The target is a DUF3572 family protein from Sphingorhabdus lutea.

Target sequence: MTPDLIALQALAWIMSDTPRAERFLAMTGHSADSLRSAIADPSNLAAVINFLENYEPDLIACAEHMGINPMDLVSARHILDGSKNEEGYIC

Starting nanobody, numbered sequentially along the chain: QVQLQESGGGLVQAGGSLRLSCAASGSISNILSMDWDRQAPGKQRELVATILFLGSTLYADSVKGRFTISRDNAKNTVYLQMNSLKPEDTAVYYCNALKRLGPGDYEDYWGQGTQVTVSS

In silico complex, binder last:
Amino acid sequence: MTPDLIALQALAWIMSDTPRAERFLAMTGHSADSLRSAIADPSNLAAVINFLENYEPDLIACAEHMGINPMDLVSARHILDGSKNEEGYIC
Amino acid sequence: QVQLQESGGGLVQAGGSLRLSCAASGSISNILSMDWDRQAPGKQRELVATILFLGSTLYADSVKGRFTISRDNAKNTVYLQMNSLKPEDTAVYYCNALKRLGPGDYEDYWGQGTQVTVSS
């Protein structure tokens, strides 16, 4: 599964629970309207995963829902940020 | 390569209801979202509602609680149920599909629009 698809599935999971969706929108500064226009932007997709990384229980629950490892979410975020591991380590 | 056909618009009195339909055909694989947008004369097009590929929905604050977006996957059709209509809902309503062509490669497809007119 490609990084952008991983992030899009994570967003759908975030939005399926109203309190979680509200925290996400508050943290990212998105309105519901602006989020729709942003889903095709790698940096906004990276912010979806970054939201999960800030609260480990959500990261784990999202990964379980998707049938992937939590580390697959973290790796997808790095790719979407355009970041590379400068020191060569992988979390 | 995605064709969208809207229907269901018309004239309705305030407080009434309409149901819009958007039938998708053509190369409809990998559609990430289907939206209803609207544009009133002299105004910018605005998002009304979207349904994401896994079923999650988003609504503009101005329509939340009054409008419902839904999808029938067997018919490749998305609906907008509009209840408690107000004169400010008067606009051309457009269906949109966002298709993923590949990693980082997305394209919007638009229907021709359907007029909704709400009289006071």

Every structure and binding outcome here is a prediction from a modeled interface, not a measurement.

## Mutant 1

The binder's CDR3 receives L98→F and Y106→D, and computed binding goes down. L98 originally packs against target R36 and I39, while Y106 hydrogen-bonds to target D4 and lies against A40. The mutant cannot be placed reliably. Trading a ring for a carboxylate beside acidic D4 is a plausible cause, though the bulkier F98 may contribute. The starting design remains the baseline.

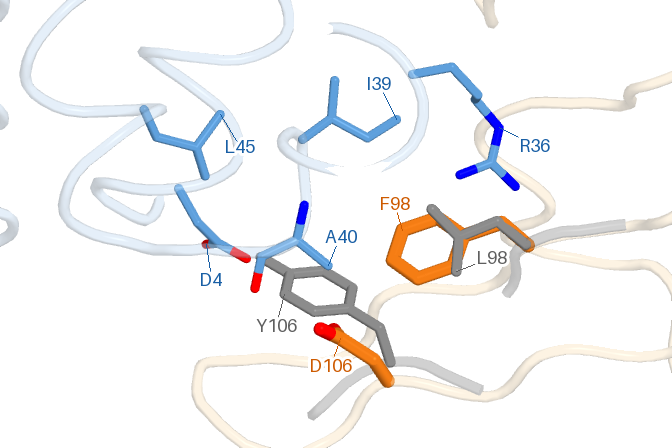
Y106→D and L98→F, overlaid on the earlier pose near target D4, R36, I39 and A40, with old side chains gray, new ones orange and target residues blue. These views use one predicted model apiece and draw its polar contacts as dashes; the text counts only contacts that most of the models share.

## Mutant 2

With L54→Q in CDR2 and N96→D in CDR3, predicted affinity increases. Binder position 96 exchanges a hydrogen bond to target R36 for a salt bridge, joining the binder's D35 and D108 around that arginine. Q54 keeps target A12 but releases Q9, and binder L58 gains target A32. The added charge pairing probably helps, although neither substitution is tested alone. Both enter the baseline.

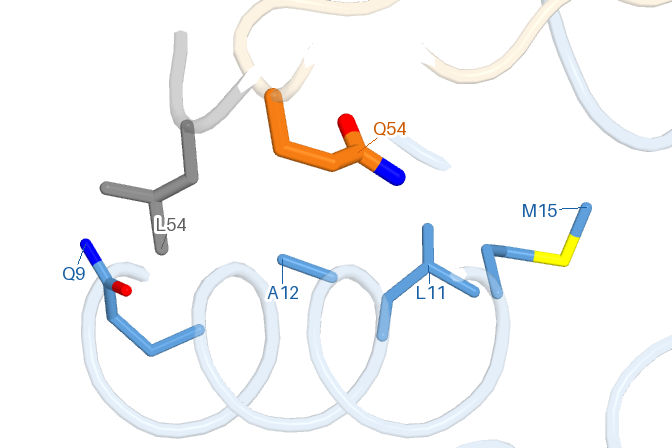
L54→Q beside target Q9, L11, A12 and M15.

## Mutant 3

Pairing L52→M with R100→S sharply reduces predicted binding, and no dependable pose emerges. Binder L52 only grazes target I39, but R100 hydrogen-bonds to target T2, forms a salt bridge with D4 and packs against L5. Serine has neither the reach nor the charge for this role, making it the likelier cause. The baseline stands.

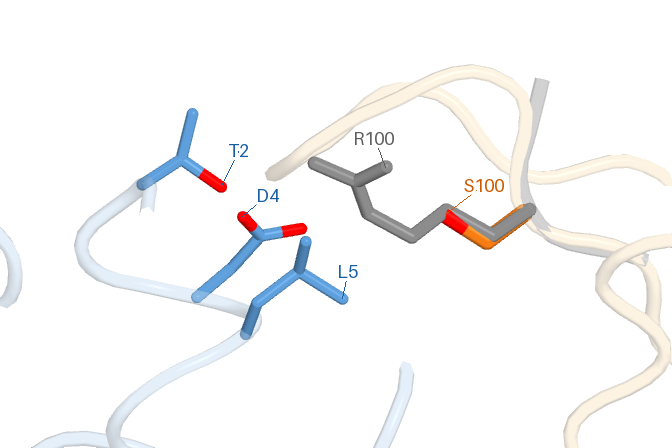
R100→S, overlaid on the earlier pose near target T2, D4 and L5.

## Mutant 4

The CDR3 substitutions L98→N and G104→H are predicted to destabilize the complex greatly and are dropped. The binder docks differently: N98 meets target R77, and H104, replacing a glycine that skims target D4, hydrogen-bonds to the backbone of target T28. A polar amide is probably a poor substitute for leucine against target I39 and the hydrocarbon stem of R36.

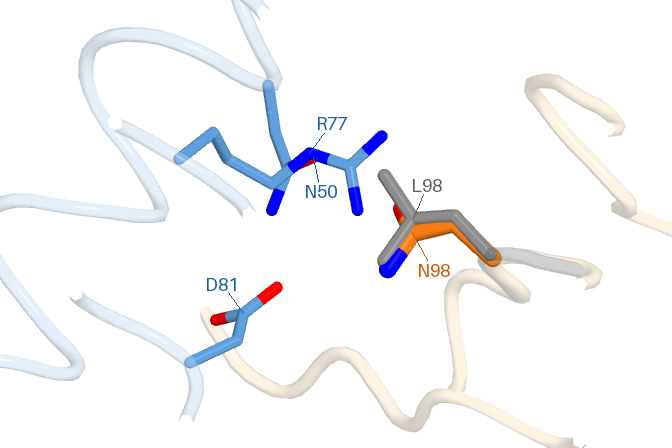
L98→N near target N50, R77 and D81, with the earlier binder overlaid on the mutant's pose.

## Mutant 5

F53→L with D96→E is inferior by the score, so the baseline holds. Binder F53 rests on target L8, whereas L53 finds no lasting contact, and binder L58 loses target A32. E96 preserves the salt bridge to target R36, but its extra methylene may fit less well. The two effects cannot be separated here.

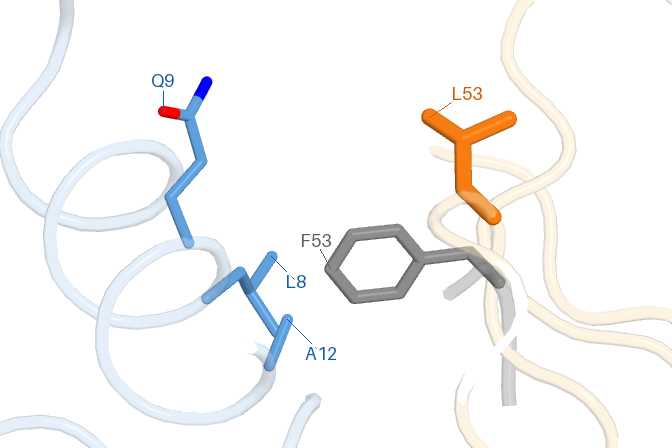
F53→L beside target L8, Q9 and A12.

## Mutant 6

Computed binding goes up substantially with L32→I in CDR1 and G104→R in CDR3. The new side chains explain little directly: I32 packs on target L8 as leucine does, and R104 only brushes target P42 and E86. Elsewhere, binder L98 gains target A40 and Y106 gains target L8 and P42, although L58 loses target A32. Replacing a flexible glycine may help seat CDR3. Both substitutions are carried forward.

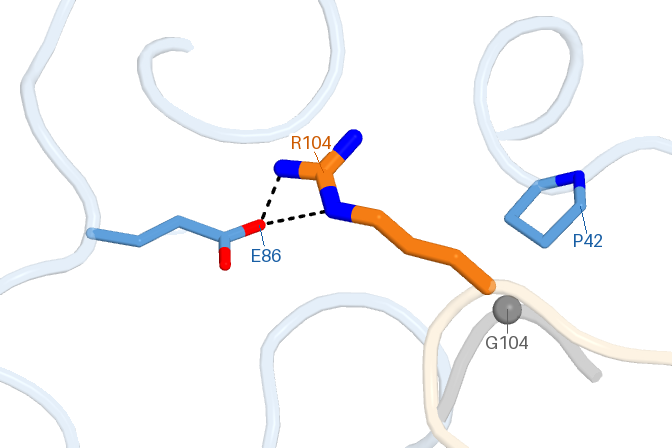
G104→R near target P42 and E86.

## Mutant 7

Predicted binding is improved by T50→F and F53→S, both in CDR2. Binder T50 scarcely reaches target R36, but F50 packs against M15, L35 and R36, a largely nonpolar surface suited to an aromatic ring. S53 gives up the contacts with target L8 and Q9, so a ring at 53 is dispensable in this setting.

Binder L52 now packs on target L11 and A12, and framework L47 gains a backbone hydrogen bond with target D33. These gains appear to outweigh the losses, which include binder S33's bond to target R36 and L58's contact with target M15. This mutant becomes the baseline.

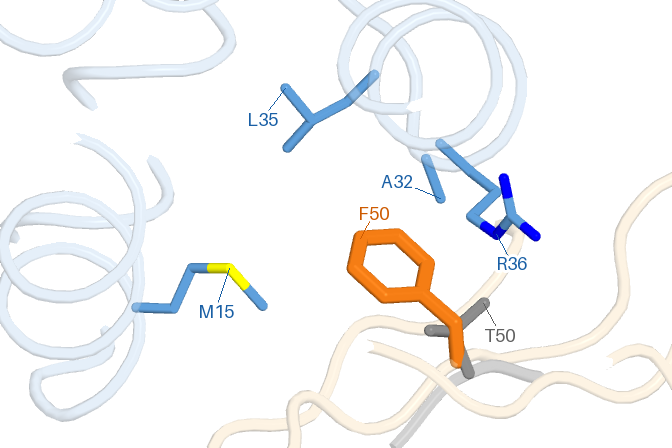
T50→F among target M15, A32, L35 and R36.

## Mutant 8

When L52→F accompanies L98→N, predicted affinity decreases steeply. The binder shifts to another pose, with F52 leaving target L11, A12 and M15 for E53, E56 and L59, and N98 leaving target R36, I39 and A40 for R77. Altering both leucines probably removes too much well-fitted packing at the original site. Neither substitution is kept.

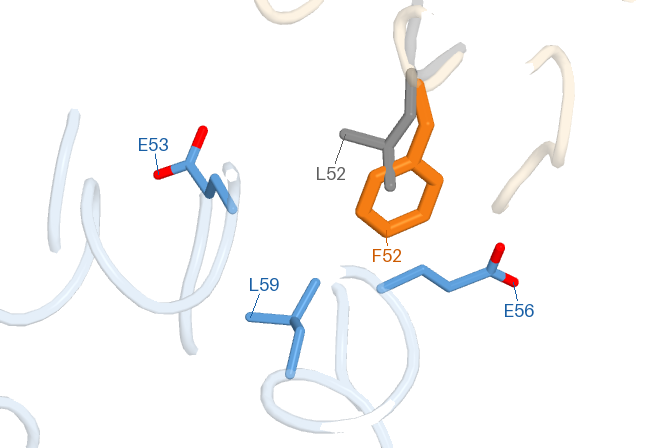
L52→F near target E53, E56 and L59, with the earlier binder overlaid on the mutant's pose.

## Mutant 9

Q54→K and S56→L make the binder far inferior by the score and are discarded. K54 packs on target Q9 instead of A12. L56 touches target L11, A12 and M15 but cannot reproduce serine's hydrogen bond to the A12 backbone. Binder L58 gains target L35, yet I32 loses target L8, F50 loses target M15 and L47 loses its hydrogen bond. The larger side chain at 56 may push its neighbors out of position.

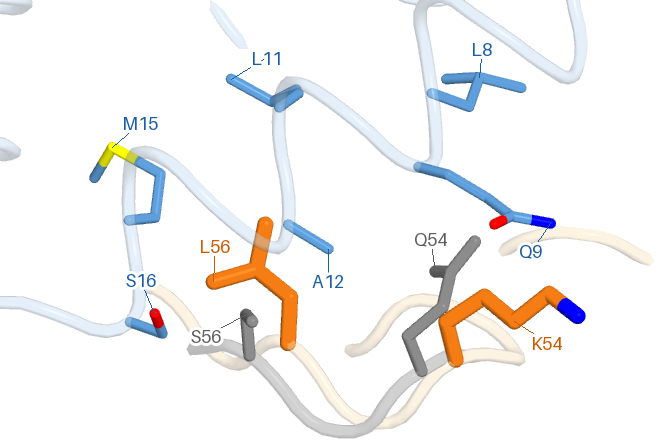
S56→L and Q54→K along target L8, Q9, L11, A12, M15 and S16.

## Mutant 10

In CDR1, I32→L and S33→N send computed binding far down, leaving the baseline in place and yielding no trustworthy pose. Binder I32 packs on target L8, while S33 lies at the edge of target R36 and I39. Since earlier designs dock with L32, crowding by N33 is a reasonable suspicion, but the reversal at 32 may also cost something.

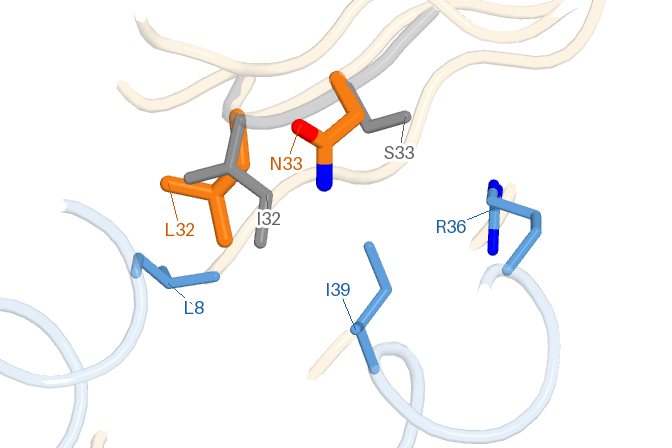
S33→N and I32→L, overlaid on the earlier pose near target L8, R36 and I39.

## Mutant 11

With Y59→D and P103→R, predicted binding is essentially unchanged. Binder position 59 only grazes target A32 with either side chain, and R103, like proline, stays at the fringe of target D4 and P42. Neither new charge forms a salt bridge, which may explain the lack of effect. The baseline is retained.

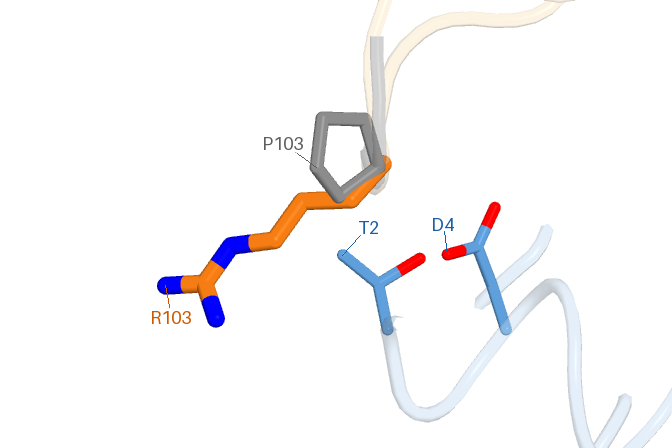
P103→R near target T2 and D4.

## Mutant 12

S56→Y and Y106→L together are predicted to destabilize the complex severely, and the docking becomes uncertain. In the baseline, binder Y106 hydrogen-bonds to target D4 and packs against L8, A40, P42 and L45. Leucine offers neither the hydroxyl nor the broad ring, and tyrosine is much larger than the serine beside target A12 and M15. Either could be responsible, and both are set aside.

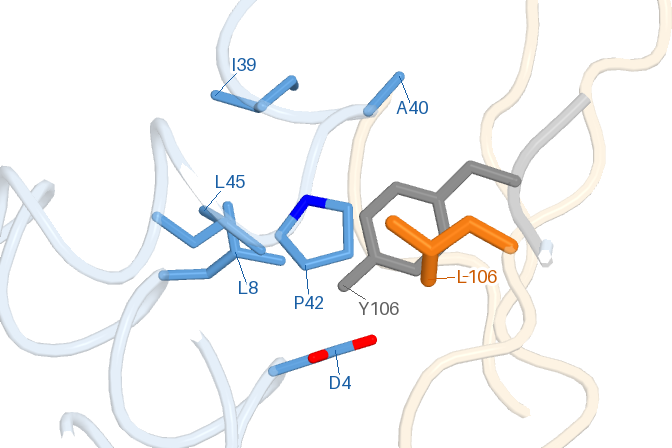
Y106→L among target D4, L8, I39, A40, P42 and L45.

## Mutant 13

Combining S56→Y with L58→I again lowers predicted affinity greatly. Binder Y56 packs on target A12, M15 and S16 but loses the backbone hydrogen bond, while I58 keeps target A32 and exchanges L25 for M15. Binder F50 loses target M15, L52 loses target A12, and L47's hydrogen bond disappears. As with leucine, bulk at 56 seems to disturb the surrounding fit. The baseline stays.

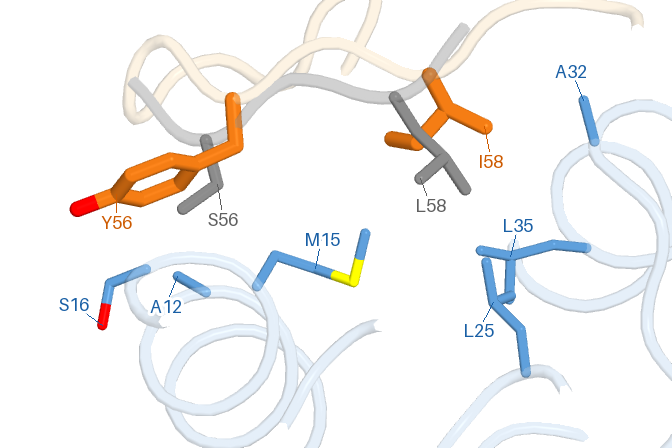
S56→Y and L58→I beside target A12, M15, S16, L25, A32 and L35.

## Mutant 14

Predicted binding is strongly reduced by L52→F with D96→E, and neither is adopted. Locally, both look acceptable: F52 keeps leucine's contacts and adds target I39, and E96 retains the salt bridge to target R36. However, binder F50 trades target M15 and L35 for I39, L58 loses target L25, and binder D37 approaches the like-charged target D33. The larger side chains apparently distort an already filled interface.

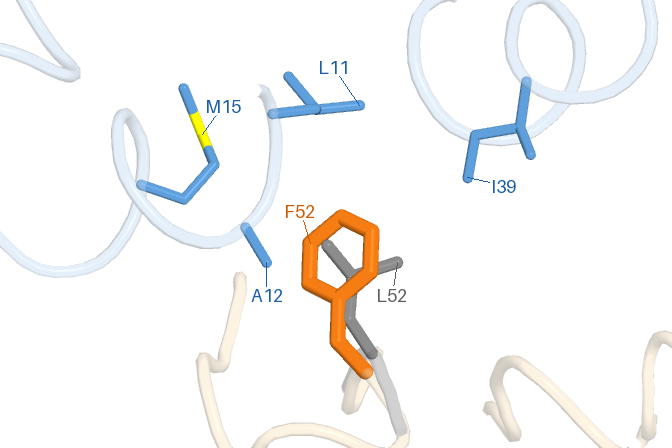
L52→F against target L11, A12, M15 and I39.

## Mutant 15

G102→T and Y106→E bring a large fall in computed binding, with no reliable pose. Binder G102 has only marginal contact with target D4, though threonine could restrict the loop. E106 removes the ring's packing and would put negative charge near D4, echoing the aspartate tried earlier. The baseline is unaltered.

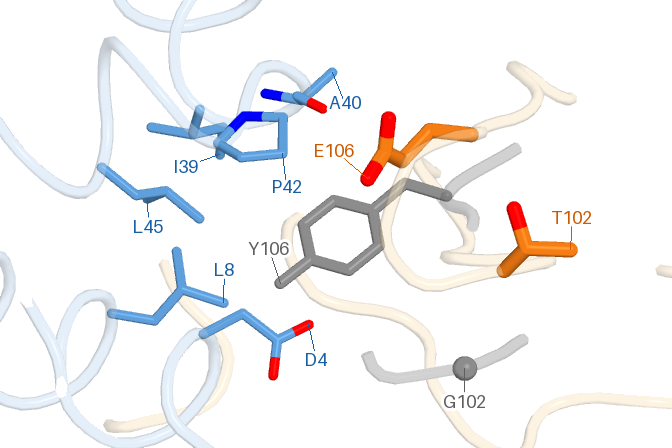
Y106→E and G102→T near target D4, L8, I39, A40, P42 and L45.

## Mutant 16

The mutant carrying F50→E and G102→Y is far inferior by the score and is not kept. It adopts a different pose in which neither new residue holds a consistent target contact. Although target R36 is nearby in the baseline, a glutamate at binder position 50 probably cannot replace the ring's packing on target M15 and L35. Losing G102 may add to the cost.

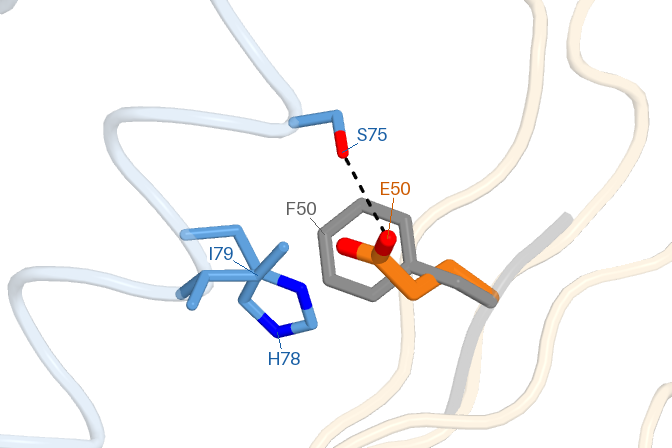
F50→E with target S75, H78 and I79, the earlier binder overlaid on the mutant's pose.

## Mutant 17

With L98→N and R104→G, predicted affinity decreases sharply, and the baseline stands. N98 lets go of target R36, I39 and A40, while G104 skims target D4 instead of P42. Binder F50 and L52 lose target M15, and L58 loses target L25. Binder I32 gains target I39, and D37 pairs with target R36 but also nears the acidic D33. Every mutant containing N98 fares much worse, implicating the lost leucine, though reversing position 104 may also matter.

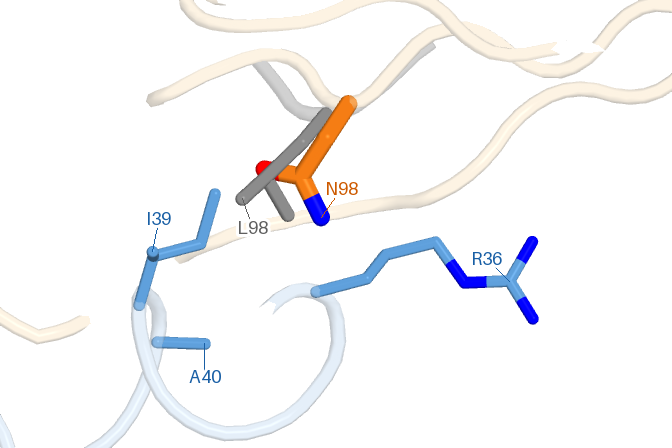
L98→N beside target R36, I39 and A40.

## The resulting design

Mutant 7 is the best overall, carrying L32→I, T50→F, F53→S, L54→Q, N96→D and G104→R. Its predicted binding is far better than that of the starting design, and its interface is modeled with confidence.

Final sequence: QVQLQESGGGLVQAGGSLRLSCAASGSISNIISMDWDRQAPGKQRELVAFILSQGSTLYADSVKGRFTISRDNAKNTVYLQMNSLKPEDTAVYYCDALKRLGPRDYEDYWGQGTQVTVSS

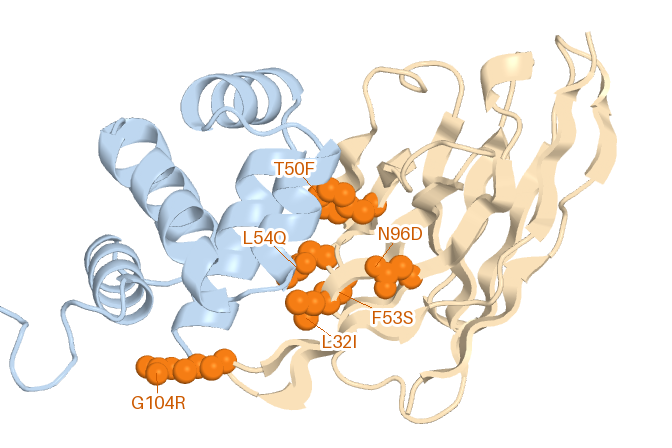
The whole final complex, with the target pale blue, the binder pale orange and side chains that differ from the start as orange spheres.

## What the target wants

The predictions favor a binder that surrounds target R36 with carboxylates and fits closely against the neighboring helices. Binder D35, D96 and D108 supply the charge, with aspartate apparently preferable to glutamate at 96. An aromatic ring at 50 covers target M15 and L35, and leucines at 52 and 98 pack on target L11, A12 and M15 and on I39 and A40, respectively. Binder I32, L47 and L58 extend the packing, while a small serine at 56 hydrogen-bonds to the target's A12 backbone.

Around target D4, the models favor binder R100 for its salt bridge and Y106 for its hydroxyl and broad ring. R104 accompanies the largest gain despite little direct contact, whereas positions 59 and 103 appear tolerant.

The predictions disfavor acids at binder positions 50 and 106, asparagine at 98, shortening R100, and extra bulk at 52 or 56. Because substitutions always come in pairs, these preferences are inferences, firmest where the same position gives similar results with different partners.